Researcher: A tryptophan sits in a loop close to a pair of aspartates at this site on a bacterial oxidized purine nucleoside triphosphate hydrolase. The binder is an antibody Fv.

Target: MQVPLLINDVDWNNWRPDDHAVLCFLRSDCRLLLIHKKRGLGKGKINGPGGRIEPGESARAAAIRETREEVGLTPIEPRARGELSFLFSSGYGMHVRVFFAERWSGELTETDEARPFWCPFSEIPYDRMWADDRLWLPQALQGHHFRGRFTFDGDTMLDYAIEPSAGGNQSR

Starting design: VH: EVQLQQSGAELVKPGASVKLSCTSSGFSLTTGILQWVKQRPEEGLEWIGRIKTGSGEIKYDPKFQGKATITVDTSSNTAYLQLNSLTSEDTALYYCTRIEMWRGPMMSYWGQGTLVTVSA VL: DIQMTQSPASLSASVGETVTITCRASGNIGATLSWFQQKQGKSPQLLVYSASNLADGVPSRFSGSGSGTQYSLKINSLQPEDFGTYYCQHSSMNGDTFGGGTKLEIK

Modelled complex:
């Protein structure tokens, strides 16, 4: 019987996620595109656009597809900025690749999945986002590459480790 | 639309084996967790075990060690539960199920169940 | 291994009443507790995950609460469609455990 999971108690070298997902942040003029999730993944919280990677799909392709589906915009040349690994006390694991894009096509649209809004960096509502976001998103906005590892019990973050990572080698 | 479609009812003799199938549509069994659950008539739910389909890691409840074998064929997107050395205690409805979690509501998908009847 | 003790085993109530079902774990399970509803002849359906979060599409008259070893499912203003059997479930890295179930009958 042990609810708390500490980062150092997890064998990350042999860890395999059960699911793979992406986040794709669009940015312009020190503003970040965020969404109110209406349904499904992230309902009740503010998130970036994103979702699960489909079989046979690259992380970059998933980032583009999910952004188009949720908010009507097609990111142009999204760049990988980092990755996040989540292990829940239930044993469920999720790996997330994080992308940023400064250019896009299409028209910003409210969909059945999400209501988008532009948010100044200084006003990002971390208290309405997942608990980990405040730990890595500020440095990602400064252009830093990162790798984050997190343990959760439900919505409660138990432990974390964040480290810089080599830039540019995560574009796939 | 995510669906788990299970094979049809089985009538088997004591001592025999049976292999049940669970075919996924709407998501791939190349990743994620698929689980099997037993429900005897007029009784509760019992967890049999699960497979993490990406790594192949399997765990069983100790009561089902040696009784149950879980496998997955990713090319047909189908999971299997084999039950060995059947007795009357194995007469039950068997469900396959999948959960999804993180950054959203937990989603729980269940097959329709396969009835196995062990009859002397 | 964690044992889940669910009570009561059966319960009768009238439409419009509020009922509470409890689940006790043999050790601290944190937020790794779910509630399922199983209607006669149907597969179980998720109602509550992570102890207190409603699953998508579940009416707000359902609520989950609890922490540590004590958990409850509350149904306010009971409706005819709410009868069936309710199960709690704990999930861990070592596997899952279901409670024994609560059969809810509408008077």
């Amino acid at each position: 019987m042990q609810v708390p999971l500490l980062i150092n108690d997890v064998d990350w070298n042999n860890w395999r996620p059960d699911d793979h997902a992406v986040l794709c942040f669009l940015r312009s003029d020190c503003r970040l595109l965020l969404i109110h999730k209406k349904r499904g993944l992230g309902k009740g919280k503010i998130n970036g656009p994103g979702g699960r990677i489909e079989p046979g799909e690259s992380a970059r392709a998933a980032a583009i597809r999910e952004t188009r589906e949720e908010v009507g915009l097609t990111p142009i040349e999204p760049r990988a900025r980092g990755e996040l690994s989540f292990l829940f006390s239930s044993g469920y694991g999720m790996h997330v690749r994080v992308f940023f894009a400064e250019r896009w096509s299409g028209e910003l649209t409210e969909t059945d999945e999400a209501r988008p809004f532009w948010c100044p960096f200084s006003e990002i509502p971390y208290d309405r986002m997942w608990a980990d976001d405040r730990l890595w998103l500020p440095q990602a906005l400064q252009g830093h590459h990162f790798r984050g590892r997190f343990t959760f019990d439900g919505d409660t973050m138990l432990d974390y480790a964040i480290e810089p990572s080599a830039g540019g080698n995560q574009s796939r | 639309e995510v669906q788990l479609q299970q094979s049809g009812a089985e009538l088997v003799k004591p001592g025999a084996s049976v292999k049940l199938s669970c075919t996924s549509s709407g998501f791939s069994l190349t990743t994620g967790i698929l689980q099997w659950v037993k429900q005897r008539p007029e009784e509760g739910l019992e967890w049999i075990g699960r497979i993490k389909t990406g790594s192949g890691e399997i765990k069983y409840d100790p009561k089902f060690q040696g009784k149950a074998t879980i496998t997955v064929d990713t090319s047909s997107n189908t999971a299997y539960l084999q039950l060995n050395s059947l007795t009357s205690e194995d007469t039950a409805l068997y469900y396959c199920t999948r959960i999804e979690m993180w950054r959203g509501p937990m989603m729980s998908y269940w097959g329709q169940g396969t009835l196995v009847t062990v009859s002397a | 291994d964690i044992q889940m003790t669910q009570s009561p085993a059966s319960l009768s109530a009238s439409v419009g009443e509020t009922v509470t079902i409890t689940c006790r774990a043999s050790g601290n399970i944190g937020a790794t507790l779910s509630w399922f509803q199983q209607k006669q002849g149907k597969s179980p359906q998720l109602l509550v995950y992570s102890a207190s979060n409603l699953a998508d599409g579940v009416p707000s008259r359902f609520s989950g609460s609890g922490s540590g070893t004590q958990y409850s499912l509350k149904i306010n203003s009971l409706q005819p469609e709410d009868f069936g059997t309710y199960y709690c479930q704990h999930s861990s890295m070592n596997g899952d455990t279901f409670g024994g179930g609560t059969k809810l009958e509408i008077k």

Modeller: That is Trp130. Target residues have no prefix, while H: and L: mark the heavy and light chains, each numbered sequentially. No binder here has been made or assayed, so all structures and binding effects are predictions.

Researcher: Are H:G54R, H:W102F and H:P105A together expected to raise or lower affinity?

Modeller: Raise it, so this becomes the working design. The pose shifts. In CDR-H2, H:Arg54 reaches His20, where glycine had no steady contact. In CDR-H3, H:Phe102 trades tryptophan's contacts with Phe86, Phe88, Met94 and Val96 for Leu41 and Trp130, and H:Ala105 meets Trp130 where proline met Gly40. Smaller side chains may let the loop settle differently, but no substitution can be credited alone.

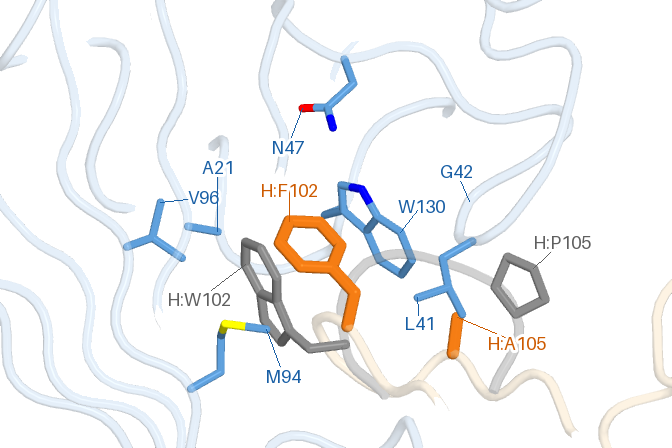
H:W102F and H:P105A near Leu41 and Trp130, with old side chains gray, new ones orange and target residues blue. Here and below, any dashes link polar atoms that lie close in one sampled model; the text follows the consensus of the predictions, so the two can differ.

Researcher: Would you keep or drop H:T31E with H:R103I?

Modeller: Drop it; predicted binding suffers greatly, with no reliable pose. In CDR-H1, H:Thr31 grazes Asp19 and Arg52. In CDR-H3, H:Arg103 lies against Phe86 and Trp130 and forms salt bridges with Asp132 and Asp133. Isoleucine cannot make those bridges, and glutamate might repel Asp19; either could matter.

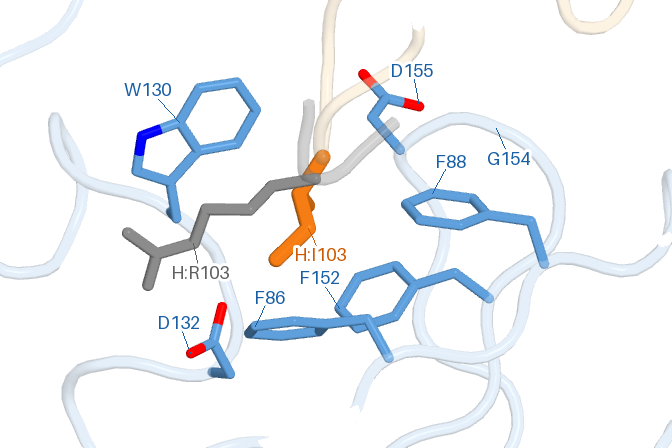
H:R103I near Phe86, Trp130 and Asp132.

Researcher: Does H:E100D with H:G104D enhance binding?

Modeller: No, predicted binding falls sharply, and the pose is uncertain. In CDR-H3, H:Glu100 skims Leu41 and Arg52, and H:Gly104 skims Phe88 and Gly154. Aspartate may be too short at the first and too intrusive at the second.

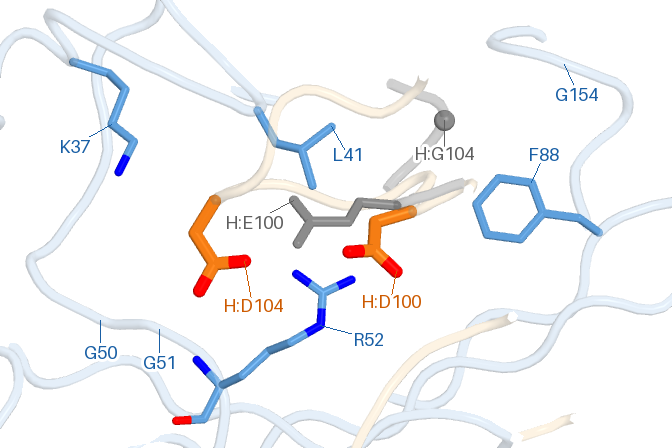
H:E100D and H:G104D laid onto the earlier pose, near Arg52, Phe88 and Gly154.

Researcher: Is H:E100S expected to help or hurt?

Modeller: To hurt badly, leaving no dependable pose. Glutamate's light contacts hardly explain that, though both shorter replacements fit a need for a long acidic side chain near Arg52.

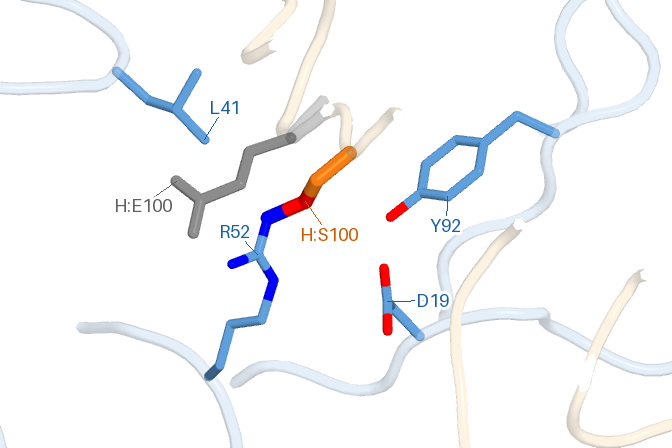
H:E100S near Leu41 and Arg52.

Researcher: Keep or drop H:G32S?

Modeller: Drop it; modelled binding is far weaker and the placement doubtful. This CDR-H1 glycine hydrogen-bonds to Asp19 through its backbone, and a side chain may crowd that approach.

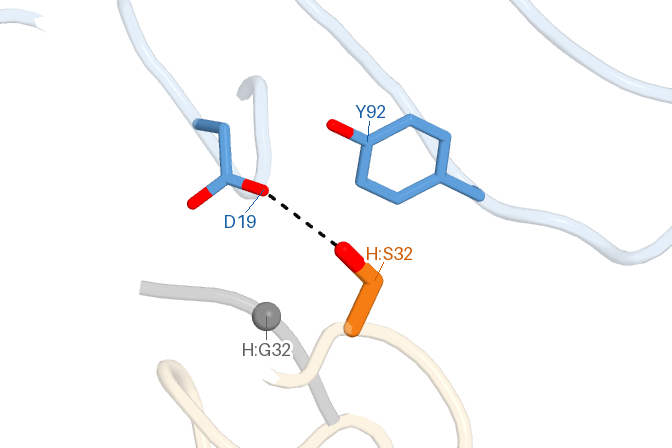
H:G32S near Asp19 and Tyr92.

Researcher: Does H:A105V improve binding?

Modeller: No, it is predicted to reduce it greatly, with no trustworthy pose. Alanine rests against Trp130, perhaps with no room for a branched side chain.

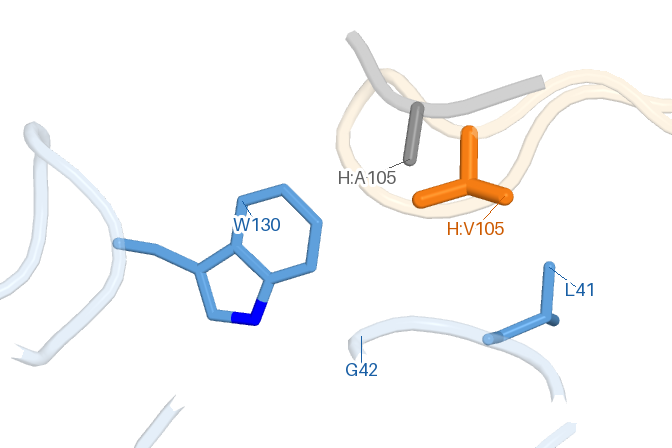
H:A105V near Leu41 and Trp130.

Researcher: What is expected of H:G32S with H:F102Y?

Modeller: A large loss of affinity, and an unresolved pose. Tyrosine adds a hydroxyl where phenylalanine meets nonpolar Leu41 and Trp130, but H:G32S is very costly alone, so tyrosine's effect is unknown.

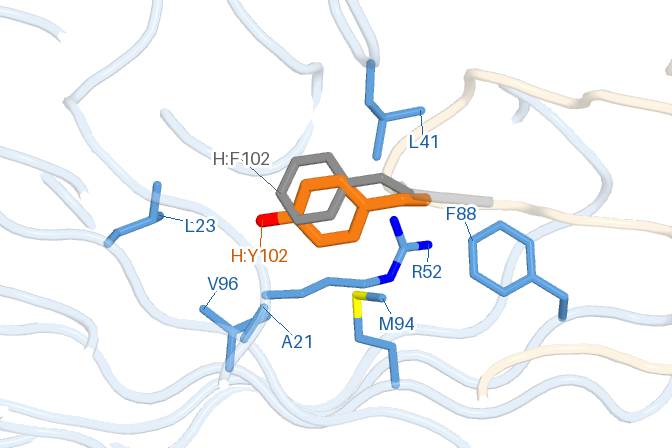
H:F102Y near Leu41 and Met94.

Researcher: Would you keep H:R54H, H:R103Y and L:M93F?

Modeller: No; predicted binding suffers heavily, without a credible pose. The rings replace an arginine against His20, the arginine pairing with Asp132 and Asp133, and a CDR-L3 methionine against Gly91. Lost charge or reduced flexibility could be responsible.

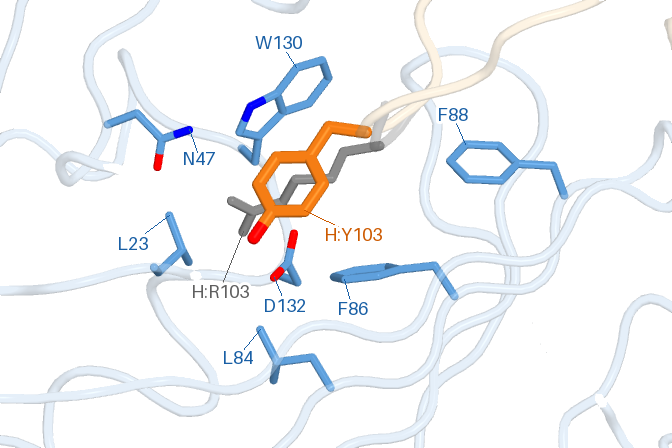
H:R103Y near Phe86, Trp130 and Asp132.

Researcher: Does H:M107T with L:M93L enhance binding?

Modeller: Yes, in the prediction, and both join the working design. In CDR-H3, H:Thr107 keeps methionine's contact with Leu41 but not Gly40, while L:Leu93 still meets Gly91. Shorter, less flexible side chains may be cheaper to hold in place; the contacts show no clear gain.

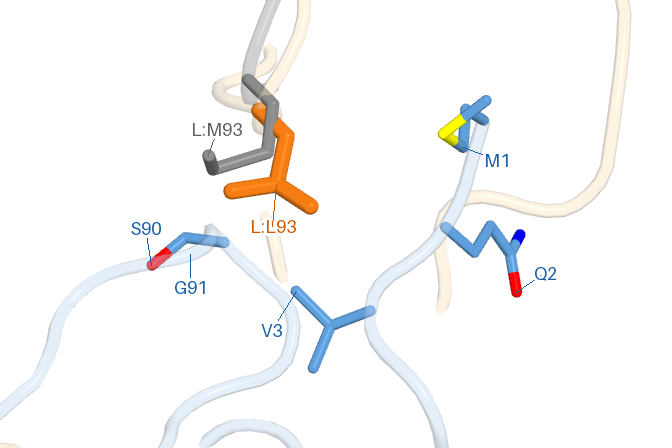
L:M93L near Val3 and Gly91.

Researcher: Are H:R54G and L:A31Q expected to raise or lower affinity?

Modeller: Raise it, and both carry forward. The restored glycine gives up His20 for a backbone hydrogen bond to Arg16. In CDR-L1, L:Gln31 keeps alanine's packing and backbone bond with Asp153, adding hydrogen bonds to Thr156 and the backbones of Asp155 and Thr156. A neutral amide plausibly suits this acidic stretch, though its contribution is not isolated.

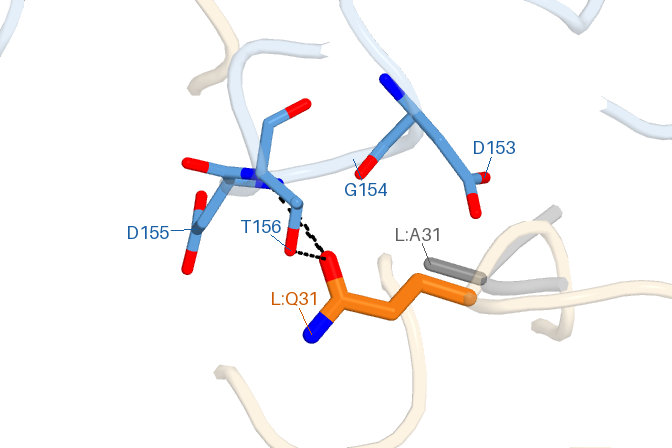
L:A31Q beside Asp153, Asp155 and Thr156.

Researcher: Keep or drop H:F102S, H:R103W and L:G30K?

Modeller: Drop them; computed binding is much poorer and the pose unreliable. Serine removes the ring against Leu41 and Met94, tryptophan replaces arginine's salt bridges and hydrogen bond to Asn47, and lysine enlarges a CDR-L1 glycine grazing Asp153. Their effects cannot be separated.

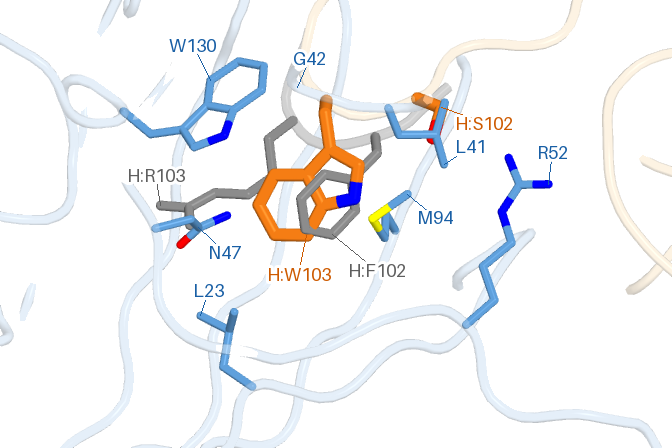
H:F102S and H:R103W near Leu41, Asn47 and Trp130.

Researcher: Does L:S50D strengthen binding?

Modeller: No, predicted binding weakens greatly. This CDR-L2 serine skims Gly154 and Asp155. Aspartate presses against Gly154 and brings its negative charge near Asp155, probably causing repulsion. L:Gln31 also loses its bonds to the target backbone, and H:Arg103 its bond to Asn47.

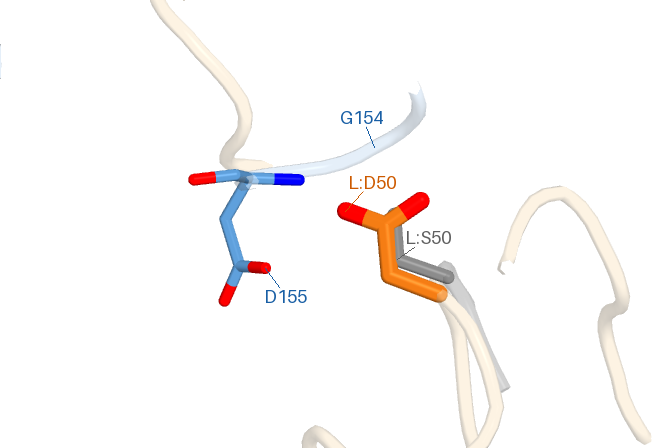
L:S50D beside Gly154 and Asp155.

Researcher: Is H:R103T expected to enhance or reduce affinity?

Modeller: Neither, so the working design stays. Threonine gives up Asn47, Trp130 and the salt bridges, merely brushing Arg52. The pose shifts, bringing H:Met106 against Gly40 and L:Gln31 against Gly154, which may compensate. The earlier losses therefore cannot simply be blamed on removing arginine.

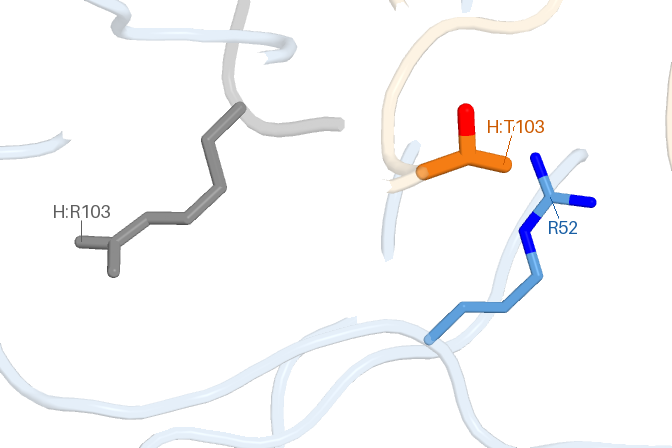
H:R103T near target Arg52, with the old binder laid onto the new pose.

Researcher: Would you keep L:I29Y with L:S92W?

Modeller: No; predicted binding drops steeply. In CDR-L1, tyrosine reaches Gln2, whereas isoleucine grazed Asp153. In CDR-L3, tryptophan only skims Ser89 and Ser90, as serine did. The bulk may displace neighbors, since L:Gln31 stops packing against Asp153 and heavy-chain bonds to Arg16 and Asn47 disappear.

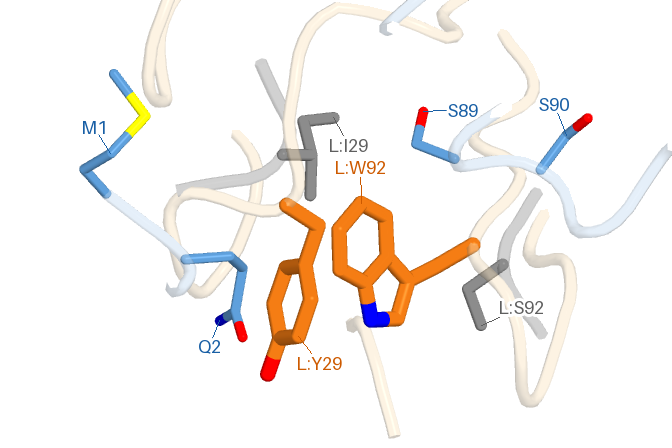
L:I29Y and L:S92W near Gln2, Ser89 and Ser90.

Researcher: Does H:S28Y with L:S50I enhance binding?

Modeller: No, modelled binding is far worse, with no convincing pose. H:Ser28 in CDR-H1 rests against Pro55, and L:Ser50 borders Gly154 and Asp155. Either spot may lack room for a larger side chain.

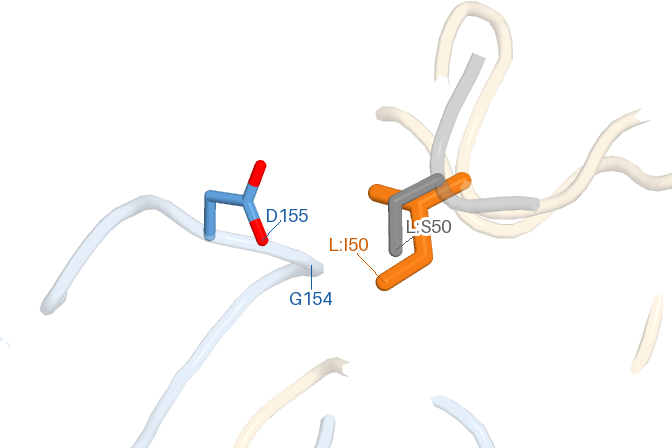
L:S50I beside Gly154 and Asp155.

Researcher: Is H:K52R expected to raise or lower affinity?

Modeller: Raise it, so it is kept. This CDR-H2 arginine retains lysine's packing and salt bridge with Asp18 but loses the hydrogen bond to Gly91's backbone. L:Asn94 gains Met1, while several other contacts lapse. Arginine's broader charged group may suit Asp18, though the contacts do not settle why.

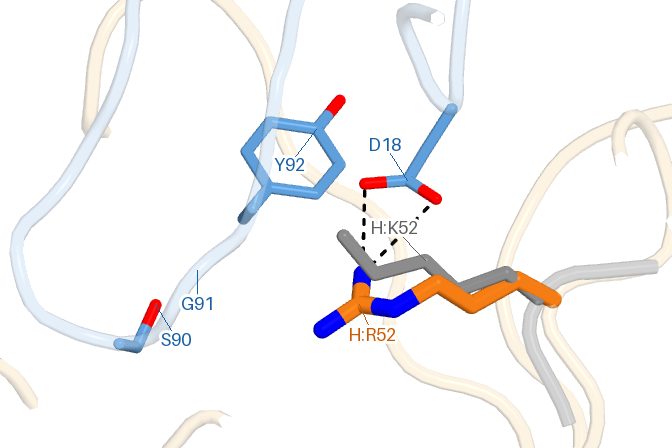
H:K52R near Asp18 and Gly91.

Researcher: Which design is best overall?

Modeller: The one combining H:K52R, H:W102F, H:P105A, H:M107T, L:A31Q and L:M93L. It has a confidently modelled interface and is predicted to bind far better than the start.

Final design: VH: EVQLQQSGAELVKPGASVKLSCTSSGFSLTTGILQWVKQRPEEGLEWIGRIRTGSGEIKYDPKFQGKATITVDTSSNTAYLQLNSLTSEDTALYYCTRIEMFRGAMTSYWGQGTLVTVSA VL: DIQMTQSPASLSASVGETVTITCRASGNIGQTLSWFQQKQGKSPQLLVYSASNLADGVPSRFSGSGSGTQYSLKINSLQPEDFGTYYCQHSSLNGDTFGGGTKLEIK

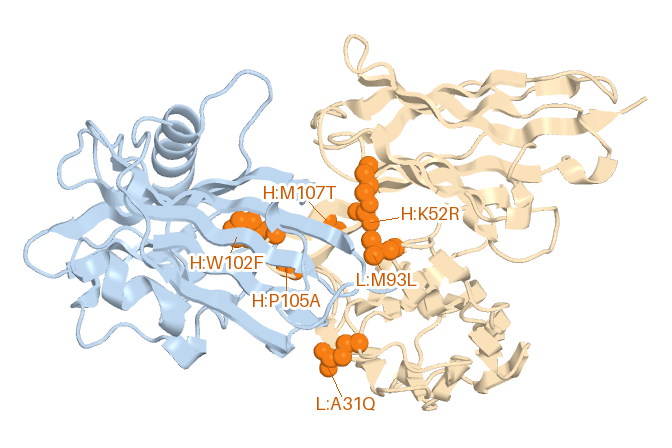
The final complex, with the target pale blue, the binder pale orange and side chains that differ from the start as orange spheres.

Researcher: What does this target want from a binder?

Modeller: The predictions favor H:Arg52 against Asp18, H:Glu100 against the target's Arg52, and glycine at H:32. They favor a compact CDR-H3 around Leu41, with H:Phe102 also reaching Ala21 and Met94, little H:Ala105 against Trp130, and H:Thr107 alongside. H:Arg103 pairs with Asp132 and Asp133, though threonine does about as well in a shifted pose. The favored light chain puts neutral, polar L:Gln31 by Asp153 and aliphatic L:Leu93 against Met1, Val3 and Gly91.

The predictions argue against shortening H:Glu100, enlarging H:Gly32 or H:Ala105, and placing an acid at L:50 beside Asp155. Less certainly, because those substitutions came in groups, they also disfavor new bulky rings at the edges of the interface.